The binder covered a patch of bacterial 7,8-dihydroneopterin aldolase where a short helix, neighbouring strands and loops come together. This surface mixes tyrosine, leucine and proline side chains with charged ones.

Target sequence: MTHAFDGAFPDQLSLVGMVFYAYHGVYPEERKLGQRFTVDVHMHGDFRRAGEEDDLDYAVNYAAVYDVVRAAVEGEPVRLIEALAERIARRVLAAFPLVGAVEVAVEKPGAPVPGPMETVRAVVRRTR

Starting design, a helical minibinder of 64 residues: GSSIIEGLSKESAEILYEMLKENIAFIKRMIKEYADNPEKLKKLKKRLKFLEEQLEEVEKVMKQ

Predicted complex (target, then binder):
Amino acid sequence: MTHAFDGAFPDQLSLVGMVFYAYHGVYPEERKLGQRFTVDVHMHGDFRRAGEEDDLDYAVNYAAVYDVVRAAVEGEPVRLIEALAERIARRVLAAFPLVGAVEVAVEKPGAPVPGPMETVRAVVRRTR
Amino acid sequence: GSSIIEGLSKESAEILYEMLKENIAFIKRMIKEYADNPEKLKKLKKRLKFLEEQLEEVEKVMKQ
Repeated sequence: MTHAFDGAFPDQLSLVGMVFYAYHGVYPEERKLGQRFTVDVHMHGDFRRAGEEDDLDYAVNYAAVYDVVRAAVEGEPVRLIEALAERIARRVLAAFPLVGAVEVAVEKPGAPVPGPMETVRAVVRRTR
Repeated sequence: GSSIIEGLSKESAEILYEMLKENIAFIKRMIKEYADNPEKLKKLKKRLKFLEEQLEEVEKVMKQ
């Protein structure tokens, strides 16, 4: 993913800390019990017109982005959080033409691992 | 029946215990967040009851 301040996608809109309960995972306990997932989505593009016109018609509607993310997370379970992050990235790019690049972070902080840690996190970066 | 603790070793029970505690804490927080949504609240309370039953069974394995 190209860094947004290198000129191609100068602006950013983000949804941070979206929380869901879902059943993604490779382990039977994950699929049966479920767990918490945290999602961040960082969208890069040129949002100048939305800012200048103060008009949602020229903006990425972040409530609509939230609904796309929720549908992806609450949809059919996947095995890997990398796959979930990929699904979210693809759907955001497909649904919001103003978004030129997206970074998606997915975490499962309660993952059943045999040692202490804060979280498991996958980050994907995709361009149009 | 639907118990996930059948045949569980003591070591695996300890890992599952920590997962269940995290899940229960989160569901309790969601119940507070959705106090005004009866349909979501009903589902969350059913899920909480199931998780608490699993925790109790896991605790029995750990106590052995």

All structures and outcomes here are computed predictions, not measurements, and real binding may differ. Each round made one replacement in the working design, the best binder up to that point.

## Round 1: Ser2Gly

Ser2, in the binder's opening loop, made a backbone hydrogen bond to target Lys32. With glycine there, the modelled interface was essentially unchanged. Gly2 only grazed Lys32, while binder Met19 gained contact with target Leu33. The hydrogen bond apparently mattered little, and the starting design stayed in place.

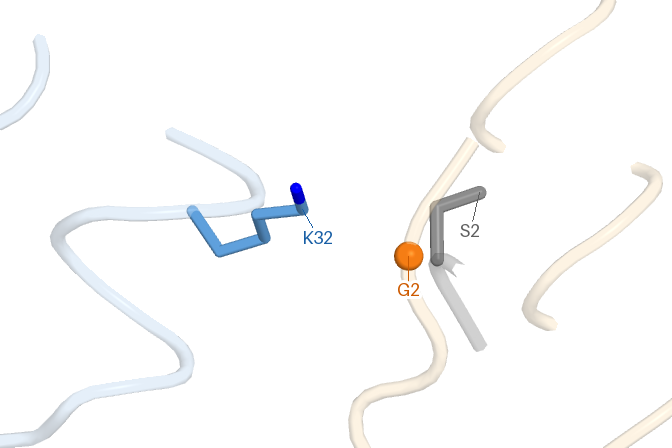
Ser2Gly beside target Lys32, with the old side chain in gray, the new residue in orange and the target in blue. Each close-up shows one of several predicted models, with close polar atoms joined by dashes; only those that persist from model to model count as bonds in the text.

## Round 2: Arg47Ser

Arg47, in the binder's third helix, lay against target Tyr21 and hydrogen-bonded to target Tyr23. Serine was expected to hurt and was not kept. The variant could not be placed reliably on the target, but serine is probably too short to reach the two tyrosines.

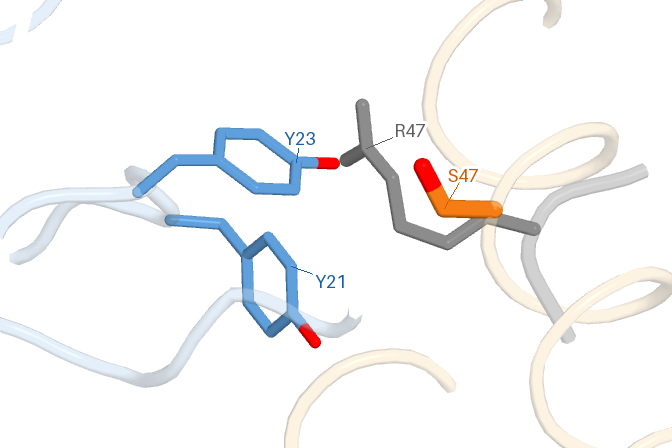
Arg47Ser with target Tyr21 and Tyr23.

## Round 3: Ile4Phe

In the binder's first helix, Ile4 rested on target Glu29, Lys32 and Leu33. Phenylalanine improved the modelled interface and entered the working design. It touched the same three residues, although binder Ser2 lost its hydrogen bond. The broader ring may cover the leucine and the carbon stems of the two charged residues more fully.

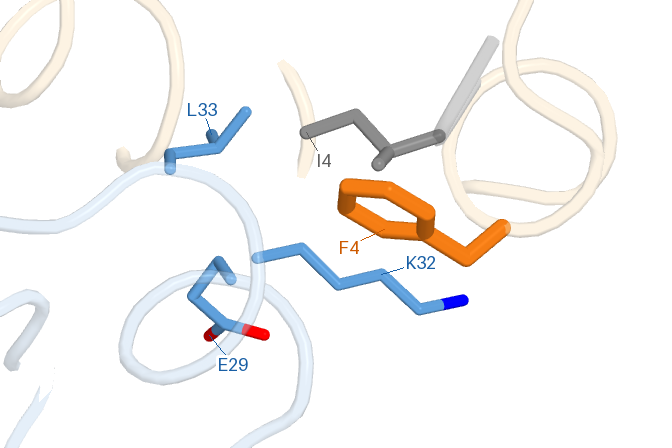
Ile4Phe with target Glu29, Lys32 and Leu33.

## Round 4: Ser12Trp

Ser12, in the binder's second helix, had no consistent contact with the target. With tryptophan, the modelled interface improved greatly, and the replacement was carried forward. Trp12 lay against target Tyr27, Glu29 and Pro112 and hydrogen-bonded to Glu29. Its indole probably suits this site by spanning two target loops while offering an NH to the glutamate.

Along the same helix, binder Met19 traded target Glu29 and Glu30 for Leu33, and binder Glu22 formed a salt bridge with target Arg36. These shifts may also have contributed.

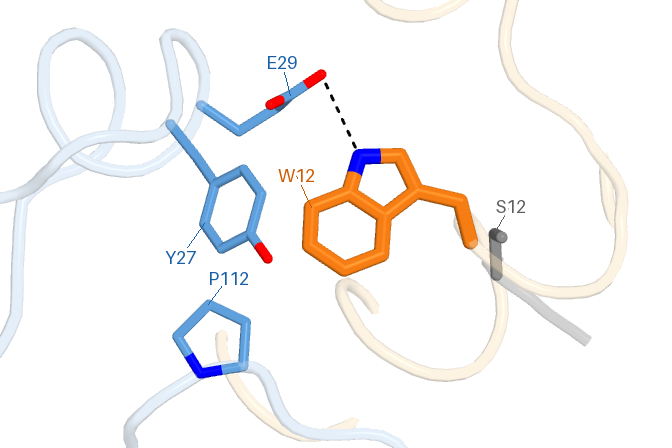
Ser12Trp with target Tyr27, Glu29 and Pro112.

## Round 5: Lys40Glu

Lys40, in the binder's third helix, had started near the similarly charged target Arg70 but had no stable contact in the working design. Reversing its charge was predicted to be neutral, so lysine stayed. Glu40 found no lasting partner either, suggesting that the position is too peripheral for charge to matter much.

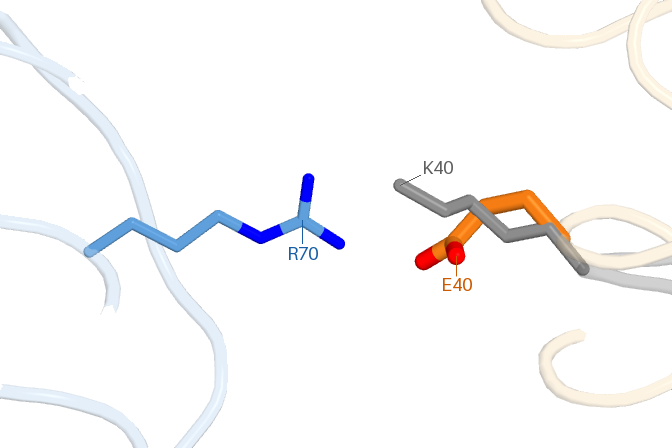
Lys40Glu with target Arg70.

## Round 6: Leu20Phe

Leu20, in the binder's second helix, sat against target Leu33. The modelled interface deteriorated sharply with phenylalanine, and leucine was retained. Phe20 still touched Leu33, so the contacts alone do not explain the loss. The space may fit a leucine closely and accommodate a rigid ring poorly.

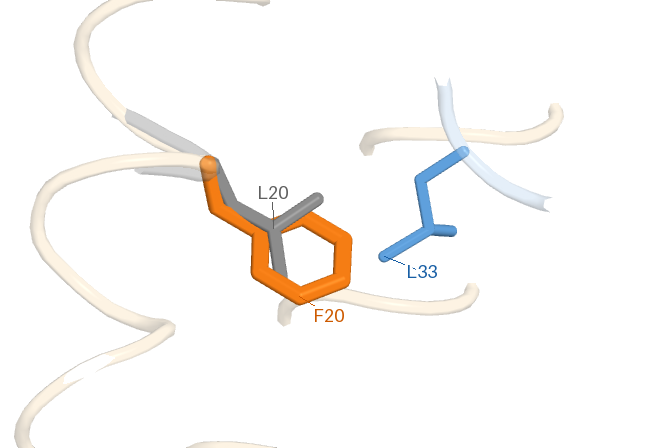
Leu20Phe with target Leu33.

## Round 7: Leu20Lys

The same binder leucine, resting on target Leu33, was next changed to lysine. This was expected to hurt badly and was discarded. No dependable bound arrangement emerged. Burying a charge against a leucine is likely to be costly, and together the two replacements suggest that position 20 needs a compact, nonpolar side chain.

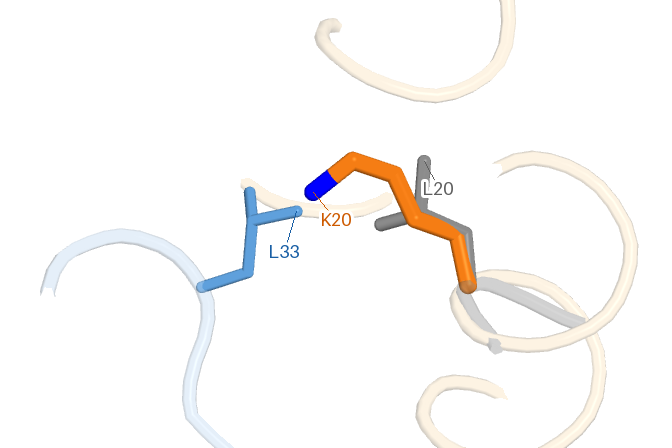
Leu20Lys with target Leu33, the variant superimposed on the earlier design's pose.

## Round 8: Leu8Asp

Leu8, in the loop between the binder's first two helices, only brushed target Glu29. Aspartate caused a large deterioration in the modelled interface and was dropped. Asp8 made no persistent target contact, and binder Phe4 lost touch with target Lys32. The leucine may help hold this end of the binder in shape, and Glu29 may also repel an added negative charge.

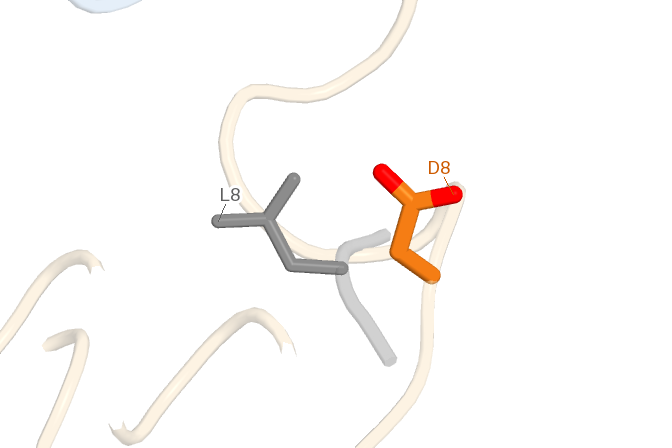
Leu8Asp, with the old binder superimposed on the new pose and no target residue near enough to draw.

## Round 9: Phe50Asn

From the binder's third helix, Phe50 leaned on target Leu33. Asparagine was expected to hurt, so phenylalanine remained. Asn50 had no regular contact with the target, and the smaller, polar side chain probably left Leu33 less well covered.

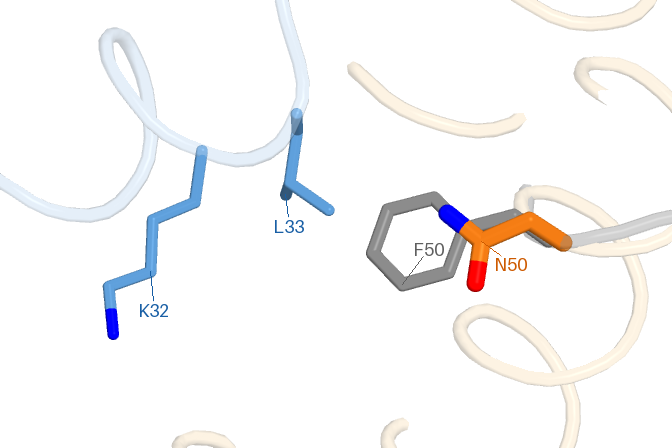
Phe50Asn with target Lys32 and Leu33.

## Round 10: Arg47Trp

Binder Arg47, which touched target Tyr21 and hydrogen-bonded to Tyr23, was this time replaced by tryptophan. The modelled interface held about level, and arginine stayed. Trp47 hydrogen-bonded to target Tyr21 and lay against Tyr21, Tyr23 and Leu33, while binder Leu51 lost its contact with Leu33. Considered alongside serine, this suggests that reaching the tyrosines matters more than carrying a positive charge.

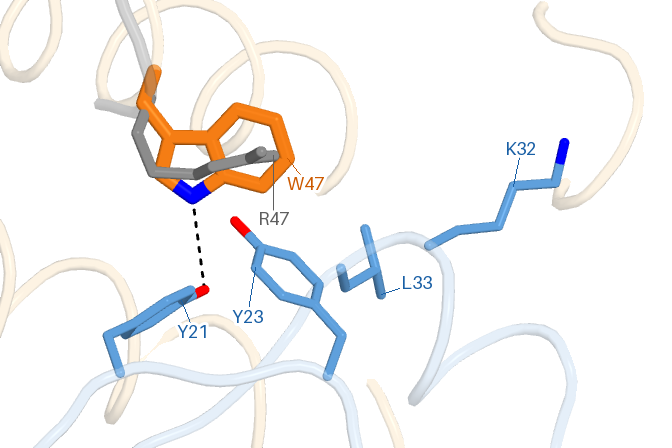
Arg47Trp with target Tyr21, Tyr23, Lys32 and Leu33.

## Round 11: Leu16Ile

Leu16, in the binder's second helix, contacted target Glu29. Its isomer isoleucine was expected to help and joined the working design. Ile16 kept that contact, and binder Met19 regained its own with Glu29. Branching closer to the backbone may have let the neighbouring side chains settle more snugly around the glutamate.

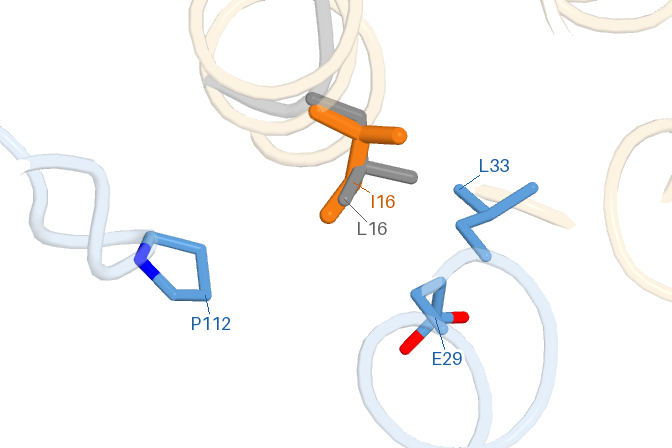
Leu16Ile with target Glu29, Leu33 and Pro112.

## Round 12: Ile16Tyr

The binder's new Ile16, lying on target Glu29, was exchanged for tyrosine. The modelled interface deteriorated severely, and isoleucine was kept. Tyr16 hydrogen-bonded to Glu29 and touched both it and target Pro112, but binder Trp12 lost its contact with target Tyr27 and its entire hold on Glu29. The tyrosine seems to have gained its contacts by displacing a more valuable neighbour.

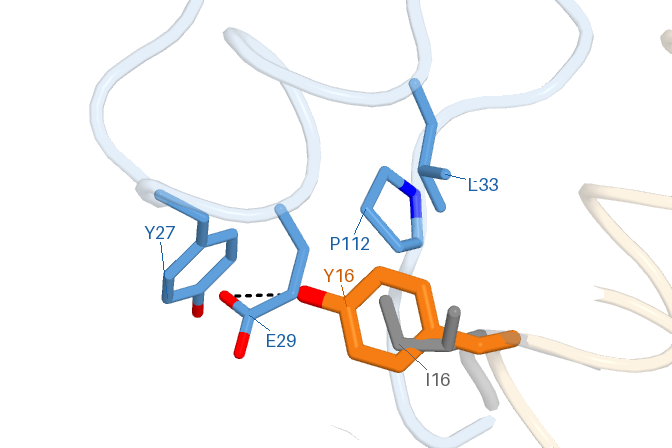
Ile16Tyr with target Tyr27, Glu29, Leu33 and Pro112.

## Round 13: Phe50Asp

Binder Phe50, still against target Leu33, was changed to aspartate. The replacement was expected to hurt and was set aside. Asp50 did not consistently reach the target, and binder Leu51 also came away from Leu33. As with asparagine, the likely cause was a loss of nonpolar cover over that leucine.

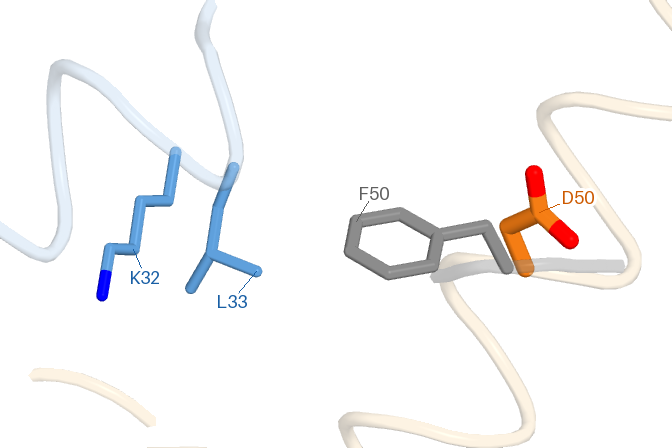
Phe50Asp with target Lys32 and Leu33.

## Round 14: Trp12Tyr

Binder Trp12 spanned target Tyr27, Glu29 and Pro112, with a hydrogen bond to Glu29. With tyrosine in its place, the modelled interface deteriorated greatly, so tryptophan stayed. Tyr12 preserved the packing and hydrogen bond with Glu29 but reached neither Tyr27 nor Pro112, and binder Met19 lost target Leu33. A single ring apparently could not bridge the two loops as the indole did.

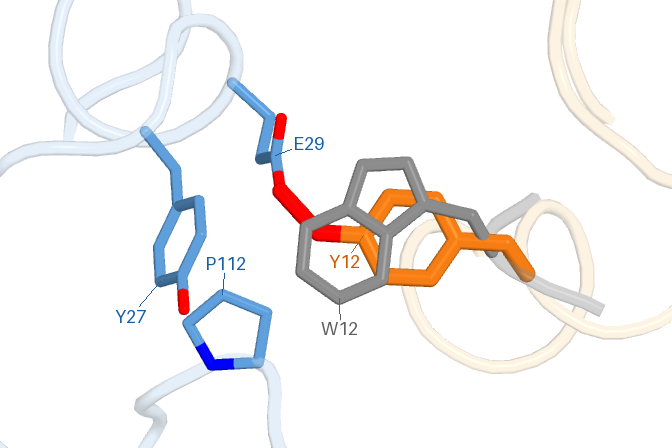
Trp12Tyr with target Tyr27, Glu29 and Pro112.

## Round 15: Pro38Lys

Pro38, early in the binder's third helix, had no sustained contact with the target. Lysine made no appreciable difference to the prediction and was not adopted. It formed no stable contact either, probably because this position lies away from the interface.

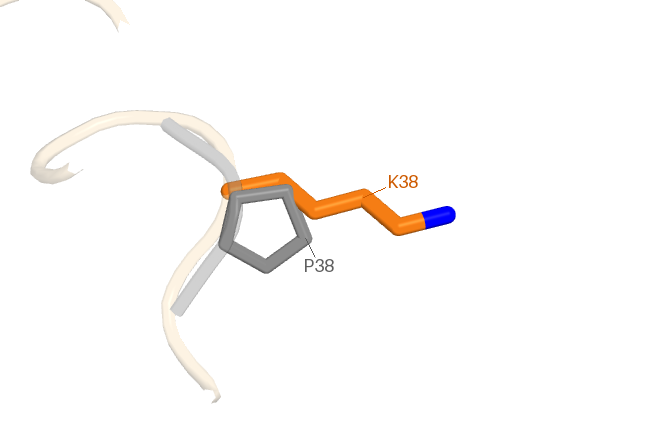
Pro38Lys, with no target residue close enough to show.

## Round 16: Lys46Ala

Lys46, further along the same binder helix, also lacked a regular partner on the target. Alanine left the modelled interface much as it was, and the working design was unchanged. Ala46 likewise stayed clear of the target, so the long, charged side chain was probably dispensable.

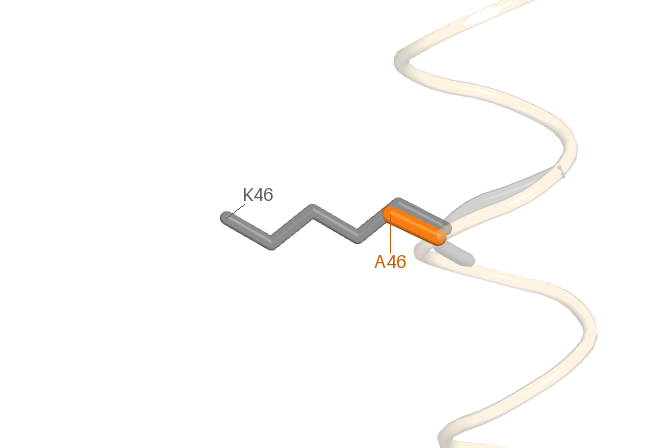
Lys46Ala, with no target residue within drawing distance.

## Round 17: Ile27Lys

Ile27, in the binder's second helix, rested on target Tyr21. Lysine was expected to hurt and was not retained. Lys27 still touched Tyr21, but binder Arg47 left that residue, settling against target Tyr23 and hydrogen-bonding to the backbone of target Lys32 and Leu33. The new positive charge may have pushed the arginine aside while giving Tyr21 a poorer nonpolar partner.

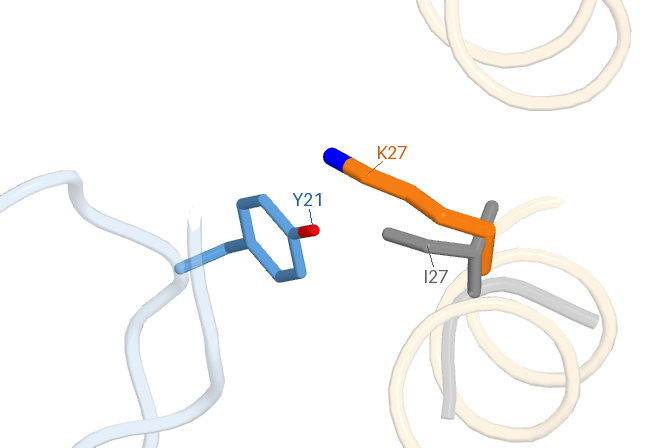
Ile27Lys with target Tyr21.

## Round 18: Trp12Gln

Binder Trp12, hydrogen-bonded to target Glu29 and lying across Tyr27, Glu29 and Pro112, was replaced by glutamine. The modelled interface deteriorated, and tryptophan remained. Gln12 held no steady contact. Elsewhere, binder Phe4 reached target Pro28, binder Met19 moved from target Leu33 to Gln35, and binder Asn23 lost Gln35. Losing the indole's broad coverage is again the likely cause, though the contacts do not explain why glutamine cost less than tyrosine.

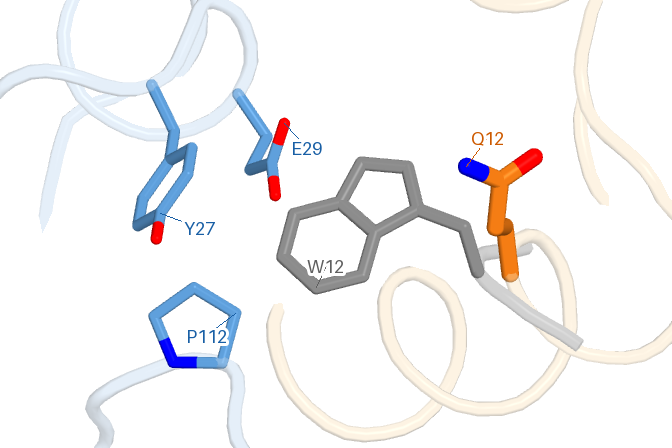
Trp12Gln with target Tyr27, Glu29 and Pro112.

## The final design

The best design overall was Ile4Phe/Ser12Trp/Leu16Ile. Its interface was predicted with confidence and was greatly improved over that of the starting design.

Final sequence: GSSFIEGLSKEWAEIIYEMLKENIAFIKRMIKEYADNPEKLKKLKKRLKFLEEQLEEVEKVMKQ

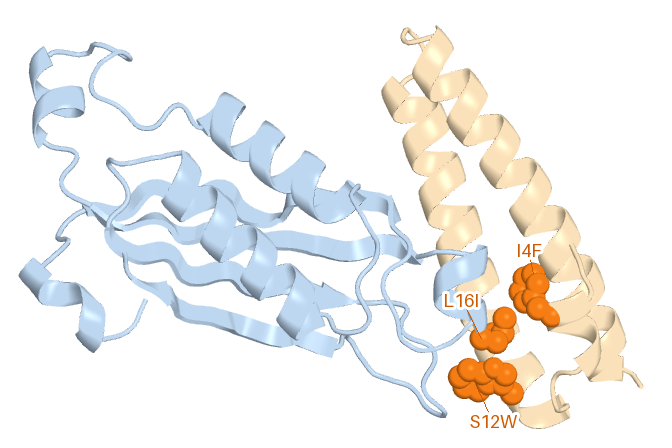
The whole final complex, with the target in pale blue, the binder in pale orange and the Ile4Phe/Ser12Trp/Leu16Ile side chains as orange spheres.

## What this target wants from a binder

The predictions favored close nonpolar packing around target Leu33 and along Glu29. At binder position 12, tryptophan was the only residue tried that linked Glu29 with target Tyr27 and Pro112. Phenylalanine was preferred at binder positions 4 and 50, while positions 16 and 20 did best with the more compact isoleucine and leucine, respectively. Binder Leu8 also mattered despite scarcely meeting the target, perhaps as structural support.

Around target Tyr21 and Tyr23, the models favored nonpolar isoleucine at binder position 27 and a large side chain able to hydrogen-bond, arginine or tryptophan, at position 47. Binder Ile15, Met19, Glu22, Asn23, Phe26, Leu51 and Gln54 also made contacts in the final model, but their preferences were not tested. The replacements at binder positions 2, 38, 40 and 46 made little difference.

The predictions argued against aromatic bulk at binder positions 16 and 20, lysine at 20 and 27, aspartate at 8, short polar side chains at 47 and 50, and smaller substitutes for tryptophan at 12. They favored added bulk where it could cover more of the target without dislodging an important neighbour.